Side-chain substitutions in an antibody Fv against a ubiquitin Mut7-C domain-containing protein

The target, a ubiquitin Mut7-C domain-containing protein from Pseudomonadota (possibly one domain of it): MKITFKLFAGLSEFLPAGAVRNAITLEVPESCSLNDLIDQHRIPRDQVHLVLINGTSRQESERDDPILNGGDAVAMWPPVAGG

The starting antibody: VH: QVQLVQSGAEVKKPGSSVKVSCKASGGTFSTYLIHWVRQAPGQGLEWMGIIFVEGDETYYNQRFKGRVTITADESTSTAYMELSSLRSEDTAVYYCARHILRGRYSFYYDVWGQGTLVTVSS VL: DIVMTQTPLSLSVTPGQPASISCRSSQSLVDSYGYNMLHWYLQKPGQSPQLLIYEASNRASGVPDRFSGSGSGTDFTLKISRVEAEDVGVYYCMQGGILQSTFGQGTKLEIK

This is the structural model for those sequences.
Amino acid sequence: MKITFKLFAGLSEFLPAGAVRNAITLEVPESCSLNDLIDQHRIPRDQVHLVLINGTSRQESERDDPILNGGDAVAMWPPVAGG
Amino acid sequence: QVQLVQSGAEVKKPGSSVKVSCKASGGTFSTYLIHWVRQAPGQGLEWMGIIFVEGDETYYNQRFKGRVTITADESTSTAYMELSSLRSEDTAVYYCARHILRGRYSFYYDVWGQGTLVTVSS
Amino acid sequence: DIVMTQTPLSLSVTPGQPASISCRSSQSLVDSYGYNMLHWYLQKPGQSPQLLIYEASNRASGVPDRFSGSGSGTDFTLKISRVEAEDVGVYYCMQGGILQSTFGQGTKLEIK
Repeated sequence: MKITFKLFAGLSEFLPAGAVRNAITLEVPESCSLNDLIDQHRIPRDQVHLVLINGTSRQESERDDPILNGGDAVAMWPPVAGG
Repeated sequence: QVQLVQSGAEVKKPGSSVKVSCKASGGTFSTYLIHWVRQAPGQGLEWMGIIFVEGDETYYNQRFKGRVTITADESTSTAYMELSSLRSEDTAVYYCARHILRGRYSFYYDVWGQGTLVTVSS
Repeated sequence: DIVMTQTPLSLSVTPGQPASISCRSSQSLVDSYGYNMLHWYLQKPGQSPQLLIYEASNRASGVPDRFSGSGSGTDFTLKISRVEAEDVGVYYCMQGGILQSTFGQGTKLEIK
């Protein structure tokens, strides 16, 4: 399935080559979890703070669940500096 | 100290558009999450949308069906909300508000603009 | 949408007396870390809203300690231990657990 993967602030350094404006389209297995995406891009899990799927925030407890669908947009932010 | 200062009141005709500005001072504008909230006369508060200034990422209340456009200009530290195809029920005070992200998922507004009255006369 | 219901909608209080406002959500507001994503605002007459309490029980900067918040899950309470004239206005609870914030109907507090 195809998804749009977006990484913001300091997380943008983990995007693979070919990313445009913080986003890249990925082909992933239908069983792919949020934690699979995080681990596959070598992002330390404790550096992922806010996660949105199509603008809906997802809690850390959902990150191992099979909640991704084809066409989804996944956006991630690290902890905010100064806050 | 962070402040949000909005543009002045506007009177509009049905079918037109309005663009409200929200200028930030203090802090680092690129790290701001700016929400837009409106309040019709004598009514409660209604969320319209948000911009994450870093990355220019926006999300909207679908109740407005694409009539709302939120933008930001980092060079002037100003966020904008444009509401198109105005109707009389869009008469309201429009607020911008800053969100603080404190290491967890909790969306609350610690700084509010003074509000901008938009009157849509039929 | 997460629906927020406030009671009462109107409150008339003698100065120096306590006041209590309830807020109930249609869904639990507890996150995976145990924090309640429920916030309180005061809108004084002619002013924009201002943050009063965040995450159910934390007072915002500059808010007097006569204001306190409590509750968890779906039921939350704002208390004013001794109401003063400057406390008049409309109190709103808001859920901030998802991007689309939703507000209670408001509780108008007046001095009698």

The site includes target strand residues Leu50, Leu52 and Trp77 and nearby loops. Heavy-chain CDR-H2 covers target Lys6, Phe8 and Trp77, CDR-H3 lies against target His49 and Leu50, and the light chain meets the target around Ser57 and Gln59. Numbering runs sequentially along each chain and follows no antibody scheme. All structures and outcomes here are computed predictions, untested by experiment.

Each trial is compared with the baseline, the best design so far, beginning with the starting antibody.

Problem: Is changing heavy-chain Glu57 to Asp, together with light-chain Asp31 to Lys, predicted to help or harm binding?

Solution: It harms predicted binding greatly, and the baseline stays. Heavy-chain Glu57 forms a salt bridge with target Lys6 and rests against target Phe8 and Trp77, while light-chain Asp31 only grazes target Gln59. The variant cannot be placed reliably on the target. The shorter Asp may fail to reach its partners, but neither substitution can be blamed alone.

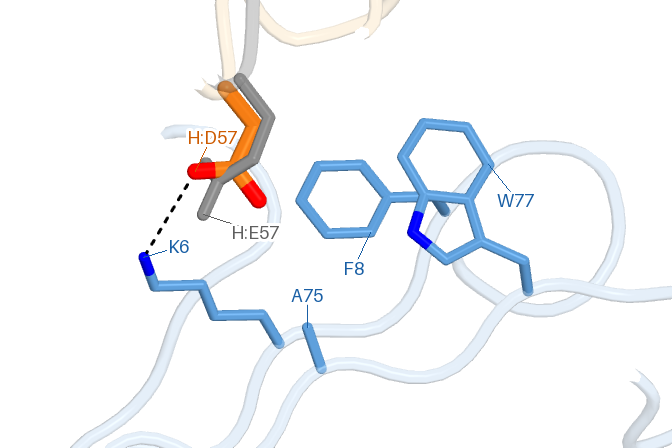
Heavy-chain Glu57 to Asp, with the old side chain gray, the new one orange, and target Lys6, Phe8, Ala75 and Trp77 blue. In every panel, a dashed line is a polar contact in that particular model; some don't hold up in repeat predictions, and the text doesn't count them.

Problem: Does light-chain Asp31 to Pro sacrifice predicted binding strength?

Solution: No, predicted strength is about preserved, and the baseline stays. Pro skims target Gln59 from CDR-L1 much as Asp does. Hydrogen bonds from the heavy-chain Gly103 backbone to target His49 and from light-chain Tyr33 to target Glu60 disappear, which suggests neither is essential.

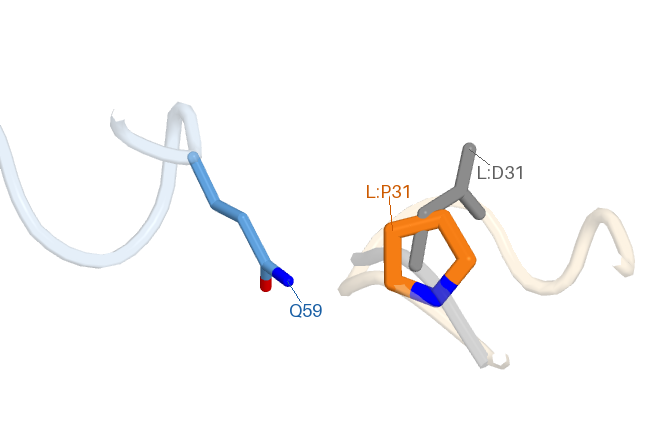
Light-chain Asp31 to Pro, beside target Gln59.

Problem: If the antibody carried heavy-chain Glu54 to Phe and Arg104 to Gln, would its modelled binding get stronger?

Solution: No, modelled binding would weaken sharply, so the pair is dropped. In the baseline, heavy-chain Glu54 hydrogen-bonds to the backbone of target Ala9, and the heavy-chain Arg104 backbone bonds to target His49. No dependable complex emerges for the variant. Phe cannot make Glu's hydrogen bond, though either substitution could be responsible.

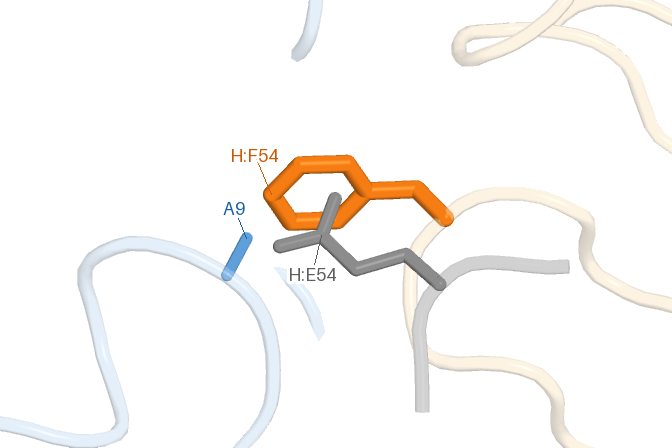
Heavy-chain Glu54 to Phe, beside target Ala9.

Problem: Should we expect heavy-chain Gly103 to Thr to leave binding intact, or change it?

Solution: Expect it to stay essentially intact, and the baseline is unchanged. This CDR-H3 residue hydrogen-bonds to target His49 through its backbone, which Thr still does.

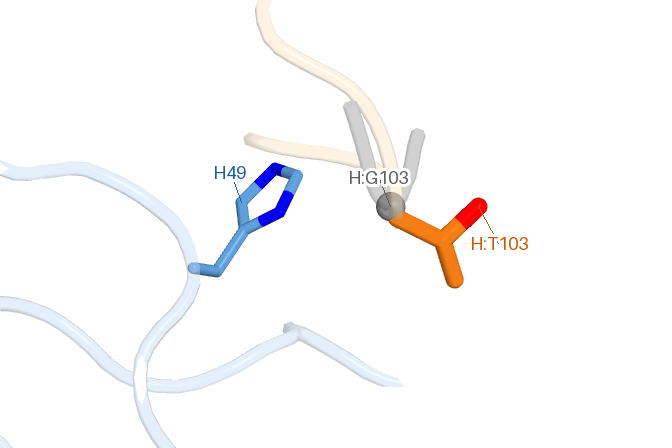
Heavy-chain Gly103 to Thr, beside target His49.

Problem: With heavy-chain Gly55 to Leu, is predicted binding tightened or loosened?

Solution: Greatly loosened, by the prediction, so Gly stays. This CDR-H2 glycine lightly brushes target Phe8 and Asn22, and with Leu the antibody's placement becomes uncertain. A bulky side chain may crowd the spot or distort the loop.

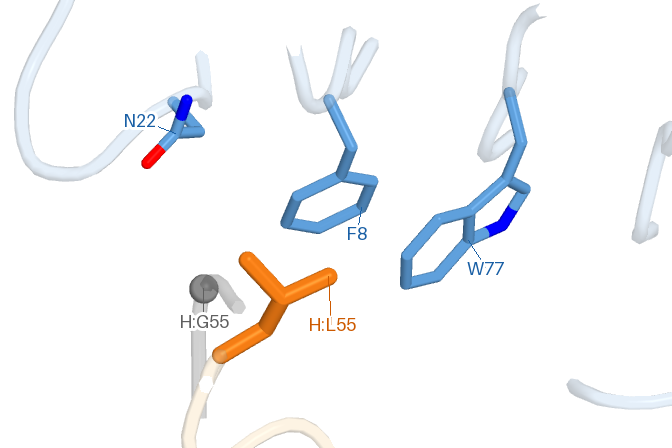
Heavy-chain Gly55 to Leu, with target Phe8, Asn22 and Trp77.

Problem: Does heavy-chain Tyr59 to Phe help or harm computed binding?

Solution: It harms computed binding severely and is set aside. Tyr59 lies against target Leu52 and Gly55, while the Phe variant has no trustworthy bound arrangement. Only the hydroxyl is removed, so it seems to matter, but these packing contacts do not explain why.

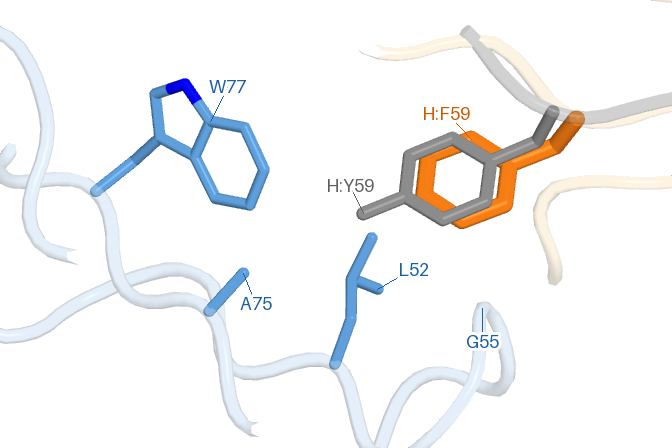
Heavy-chain Tyr59 to Phe, with target Leu52, Gly55, Ala75 and Trp77.

Problem: Is heavy-chain Glu57 to Trp expected to sacrifice binding strength?

Solution: Yes, much predicted strength is sacrificed, and Glu stays. Trp cannot form the salt bridge to target Lys6, and the variant finds no convincing fit. Even beside the target's aromatic Phe8 and Trp77, a flexible acid apparently suits better than a large ring.

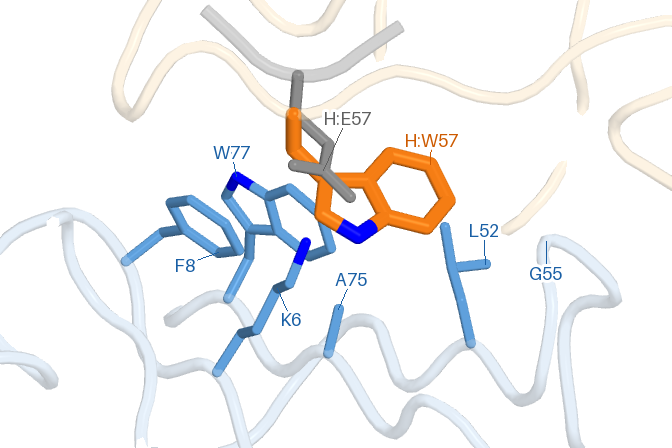
Heavy-chain Glu57 to Trp, with target residues including Lys6, Phe8 and Trp77.

Problem: If the antibody carried heavy-chain Gly103 to Tyr, would predicted binding get stronger?

Solution: No, predicted binding would stay about the same, and the baseline holds. The backbone hydrogen bond to target His49 gives way to a faint contact. Heavy-chain Leu101 gains target Leu50 and loses target Val80, which heavy-chain Ile100 picks up, so the shifts may cancel.

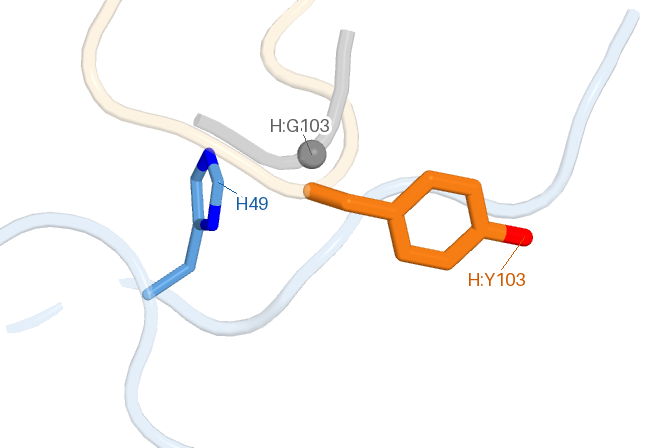
Heavy-chain Gly103 to Tyr, beside target His49.

Problem: Should we expect heavy-chain Phe52 to Glu to leave binding intact, or change it?

Solution: Expect a large change for the worse, so Phe stays. Its ring sits against target Leu50 and Trp77, whereas the Glu variant cannot be positioned with confidence. Burying a charge on this hydrophobic patch is probably costly.

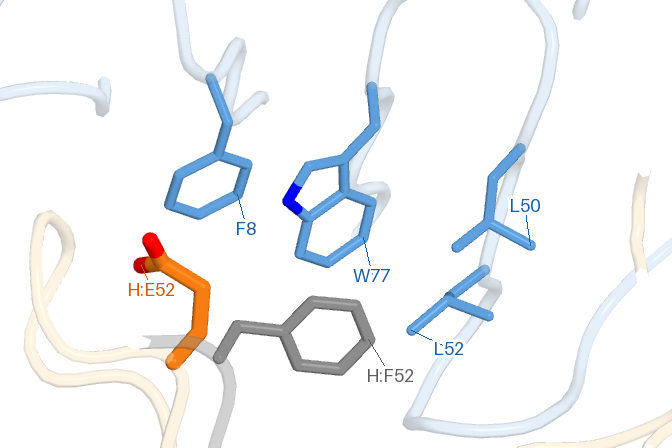
Heavy-chain Phe52 to Glu, with target Phe8, Leu50, Leu52 and Trp77.

Problem: With light-chain Ile98 to Asp, is modelled binding tightened or loosened?

Solution: Tightened, in the model, and Asp98 joins the baseline. Ile only grazes target Ser57 from CDR-L3, whereas Asp hydrogen-bonds to it. Heavy-chain Leu101 also gains contact with target Leu50. This polar target loop seems to prefer a hydrogen-bond acceptor to a hydrocarbon.

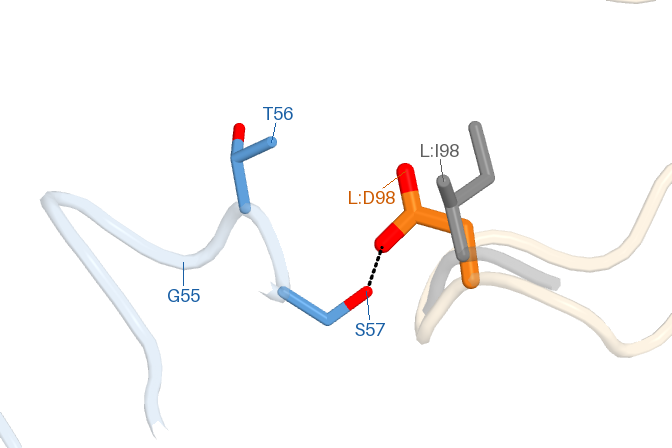
Light-chain Ile98 to Asp, with target Gly55, Thr56 and Ser57.

Problem: Is heavy-chain Tyr59 to Asn predicted to help or harm binding?

Solution: It harms predicted binding badly, and Tyr stays. The ring that covers target Leu52 and Gly55 is gone, and the new contacts cannot be assigned reliably. Since Phe also fares poorly, the position probably needs both the ring and its polar tip.

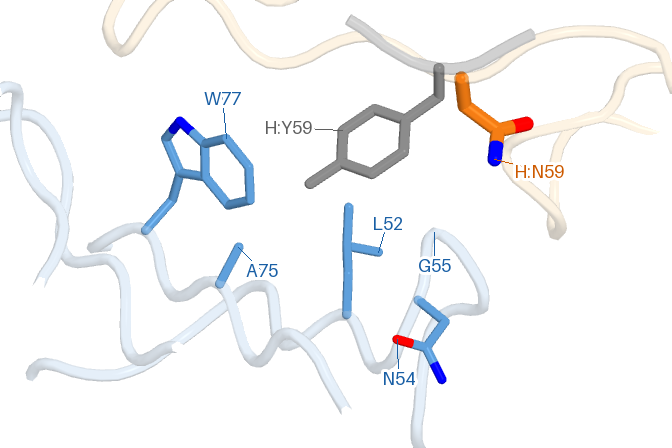
Heavy-chain Tyr59 to Asn, laid onto the earlier design's pose, with target residues including Leu52, Gly55 and Trp77.

Problem: Does heavy-chain Phe52 to Asp sacrifice computed binding strength?

Solution: Yes, computed strength falls steeply, and the baseline stands. As with Glu, an acid replaces the ring against target Leu50 and Trp77, and no credible complex results. Both outcomes point to a need for nonpolar surface here.

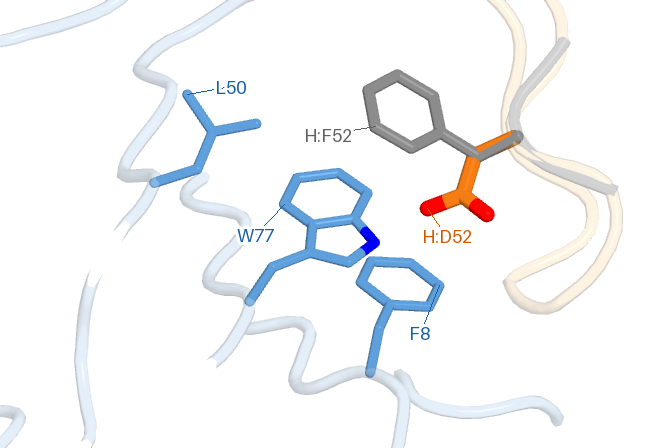
Heavy-chain Phe52 to Asp, laid onto the earlier design's pose, with target Phe8, Leu50 and Trp77.

Problem: If the antibody carried light-chain Gly97 to Leu, would predicted binding get stronger?

Solution: Yes, it is predicted to get stronger, and Leu97 is carried forward. In the baseline, Gly97 just brushes target Ser57. Leu keeps that light contact and adds another with target Gln59, while light-chain Leu99 loses its packing against target Leu52. These contacts do not clearly explain the gain.

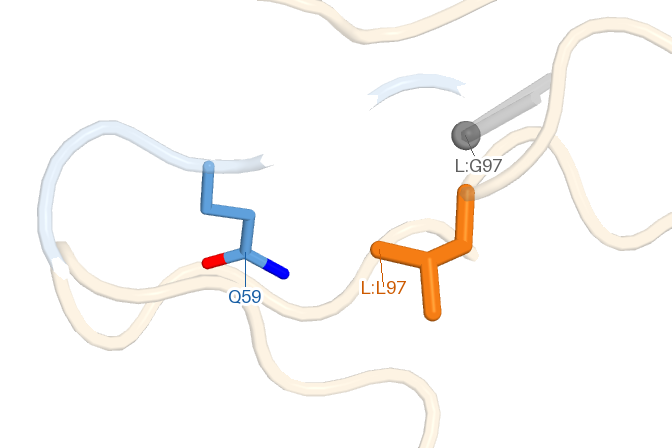
Light-chain Gly97 to Leu, beside target Gln59.

Problem: Should we expect heavy-chain Gly55 to Ala, together with heavy-chain Gly103 to Glu, to leave binding intact, or change it?

Solution: Expect a change for the better, and both enter the baseline. Ala55 settles against target Phe8, which Gly hardly reaches, so a methyl group may fit where Leu does not. Glu103 trades the backbone bond to target His49 for packing and a backbone-to-backbone hydrogen bond with target Gly83.

Elsewhere, heavy-chain Tyr105 gains contact with target Trp77 and Val80, and light-chain Ser32 bonds to the target Glu60 backbone. Heavy-chain Glu54 loses its packing against target Ala9, and light-chain Tyr33 its bond to target Glu60. Neither substitution can take the credit alone.

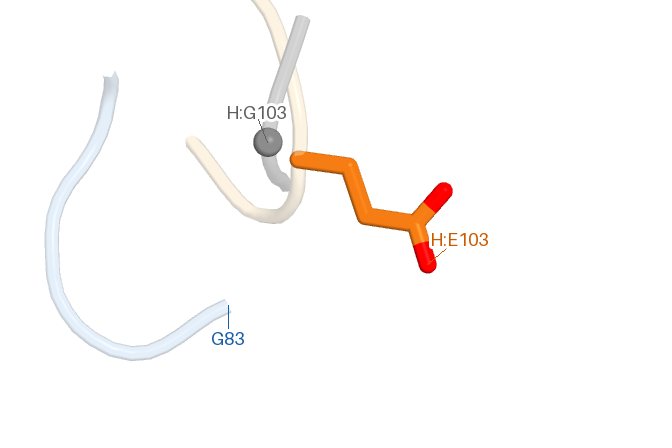
Heavy-chain Gly103 to Glu, with the old binder laid onto the new pose, beside target Gly83.

Problem: With heavy-chain His99 to Asn, is predicted binding tightened or loosened?

Solution: Tightened, by the prediction, and Asn99 is kept. Neither residue makes steady contact with the target, so the contacts offer no explanation. An indirect effect on the shape of CDR-H3 is possible.

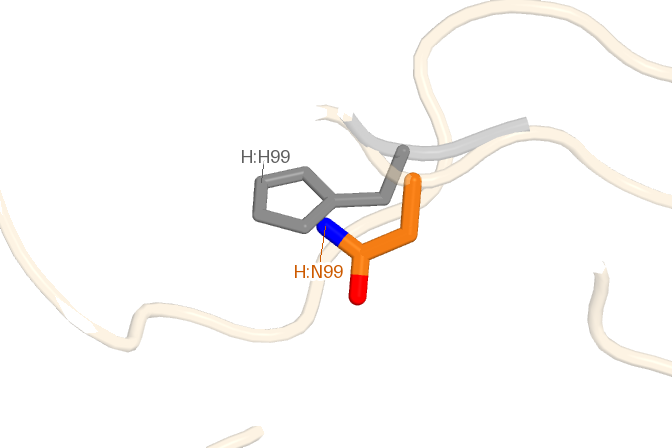
Heavy-chain His99 to Asn, with no target residue close enough to be drawn.

Problem: Does heavy-chain Glu103 to Phe help or harm modelled binding?

Solution: Neither, really: modelled binding is about the same, and Glu stays. Both residues rest against target Gly83, which suggests that this contact does not depend on charge.

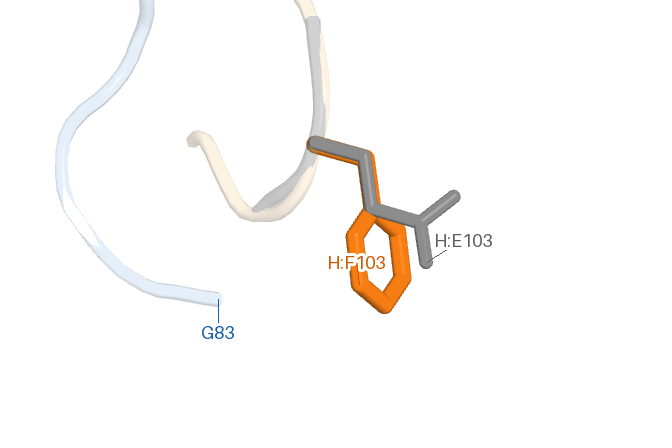
Heavy-chain Glu103 to Phe, beside target Gly83.

The best design overall carries heavy-chain Gly55 to Ala, His99 to Asn and Gly103 to Glu, plus light-chain Gly97 to Leu and Ile98 to Asp. It is predicted to bind far better than the starting antibody, and its interface is modelled with confidence.

Its sequence: VH: QVQLVQSGAEVKKPGSSVKVSCKASGGTFSTYLIHWVRQAPGQGLEWMGIIFVEADETYYNQRFKGRVTITADESTSTAYMELSSLRSEDTAVYYCARNILRERYSFYYDVWGQGTLVTVSS VL: DIVMTQTPLSLSVTPGQPASISCRSSQSLVDSYGYNMLHWYLQKPGQSPQLLIYEASNRASGVPDRFSGSGSGTDFTLKISRVEAEDVGVYYCMQGLDLQSTFGQGTKLEIK

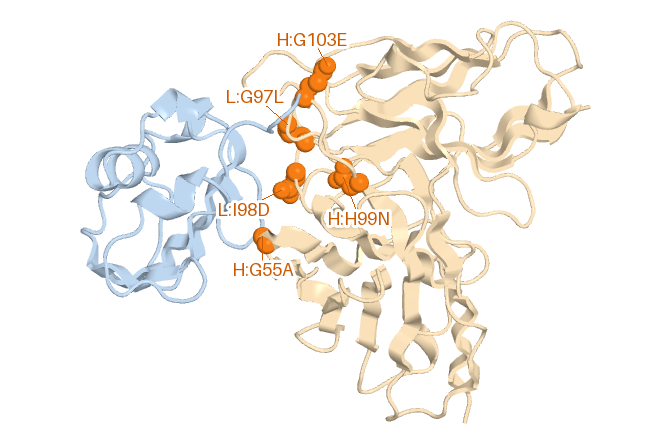
The whole final complex, with the target pale blue, the antibody pale orange, and side chains that differ from the start as orange spheres.

For this target, the predictions favor an aromatic core over the hydrophobic strands. In the final design, heavy-chain Phe52 meets target Trp77, heavy-chain Tyr59 covers target Leu52, Gly55 and Trp77, and heavy-chain Tyr105 and Phe107, neither varied here, lie against target Leu50. Acids flank this core, with heavy-chain Glu57 paired to target Lys6 and heavy-chain Asp56 to target Arg21.

They also favor a hydrogen-bond acceptor such as Asp at light-chain 98, facing target Ser57, and, for less clear reasons, Leu at light-chain 97 and Asn at heavy-chain 99. Heavy-chain 55 appears best kept small beside target Phe8, while heavy-chain 103 tolerates varied side chains.

On the heavy chain, the predictions argue against acids at 52, Leu at 55, Trp at 57, and Phe or Asn at 59. Replacing heavy-chain Glu54 or Arg104, shortening heavy-chain Glu57 to Asp, or placing Lys at light-chain 31 also calls for caution, although that evidence comes only from paired substitutions.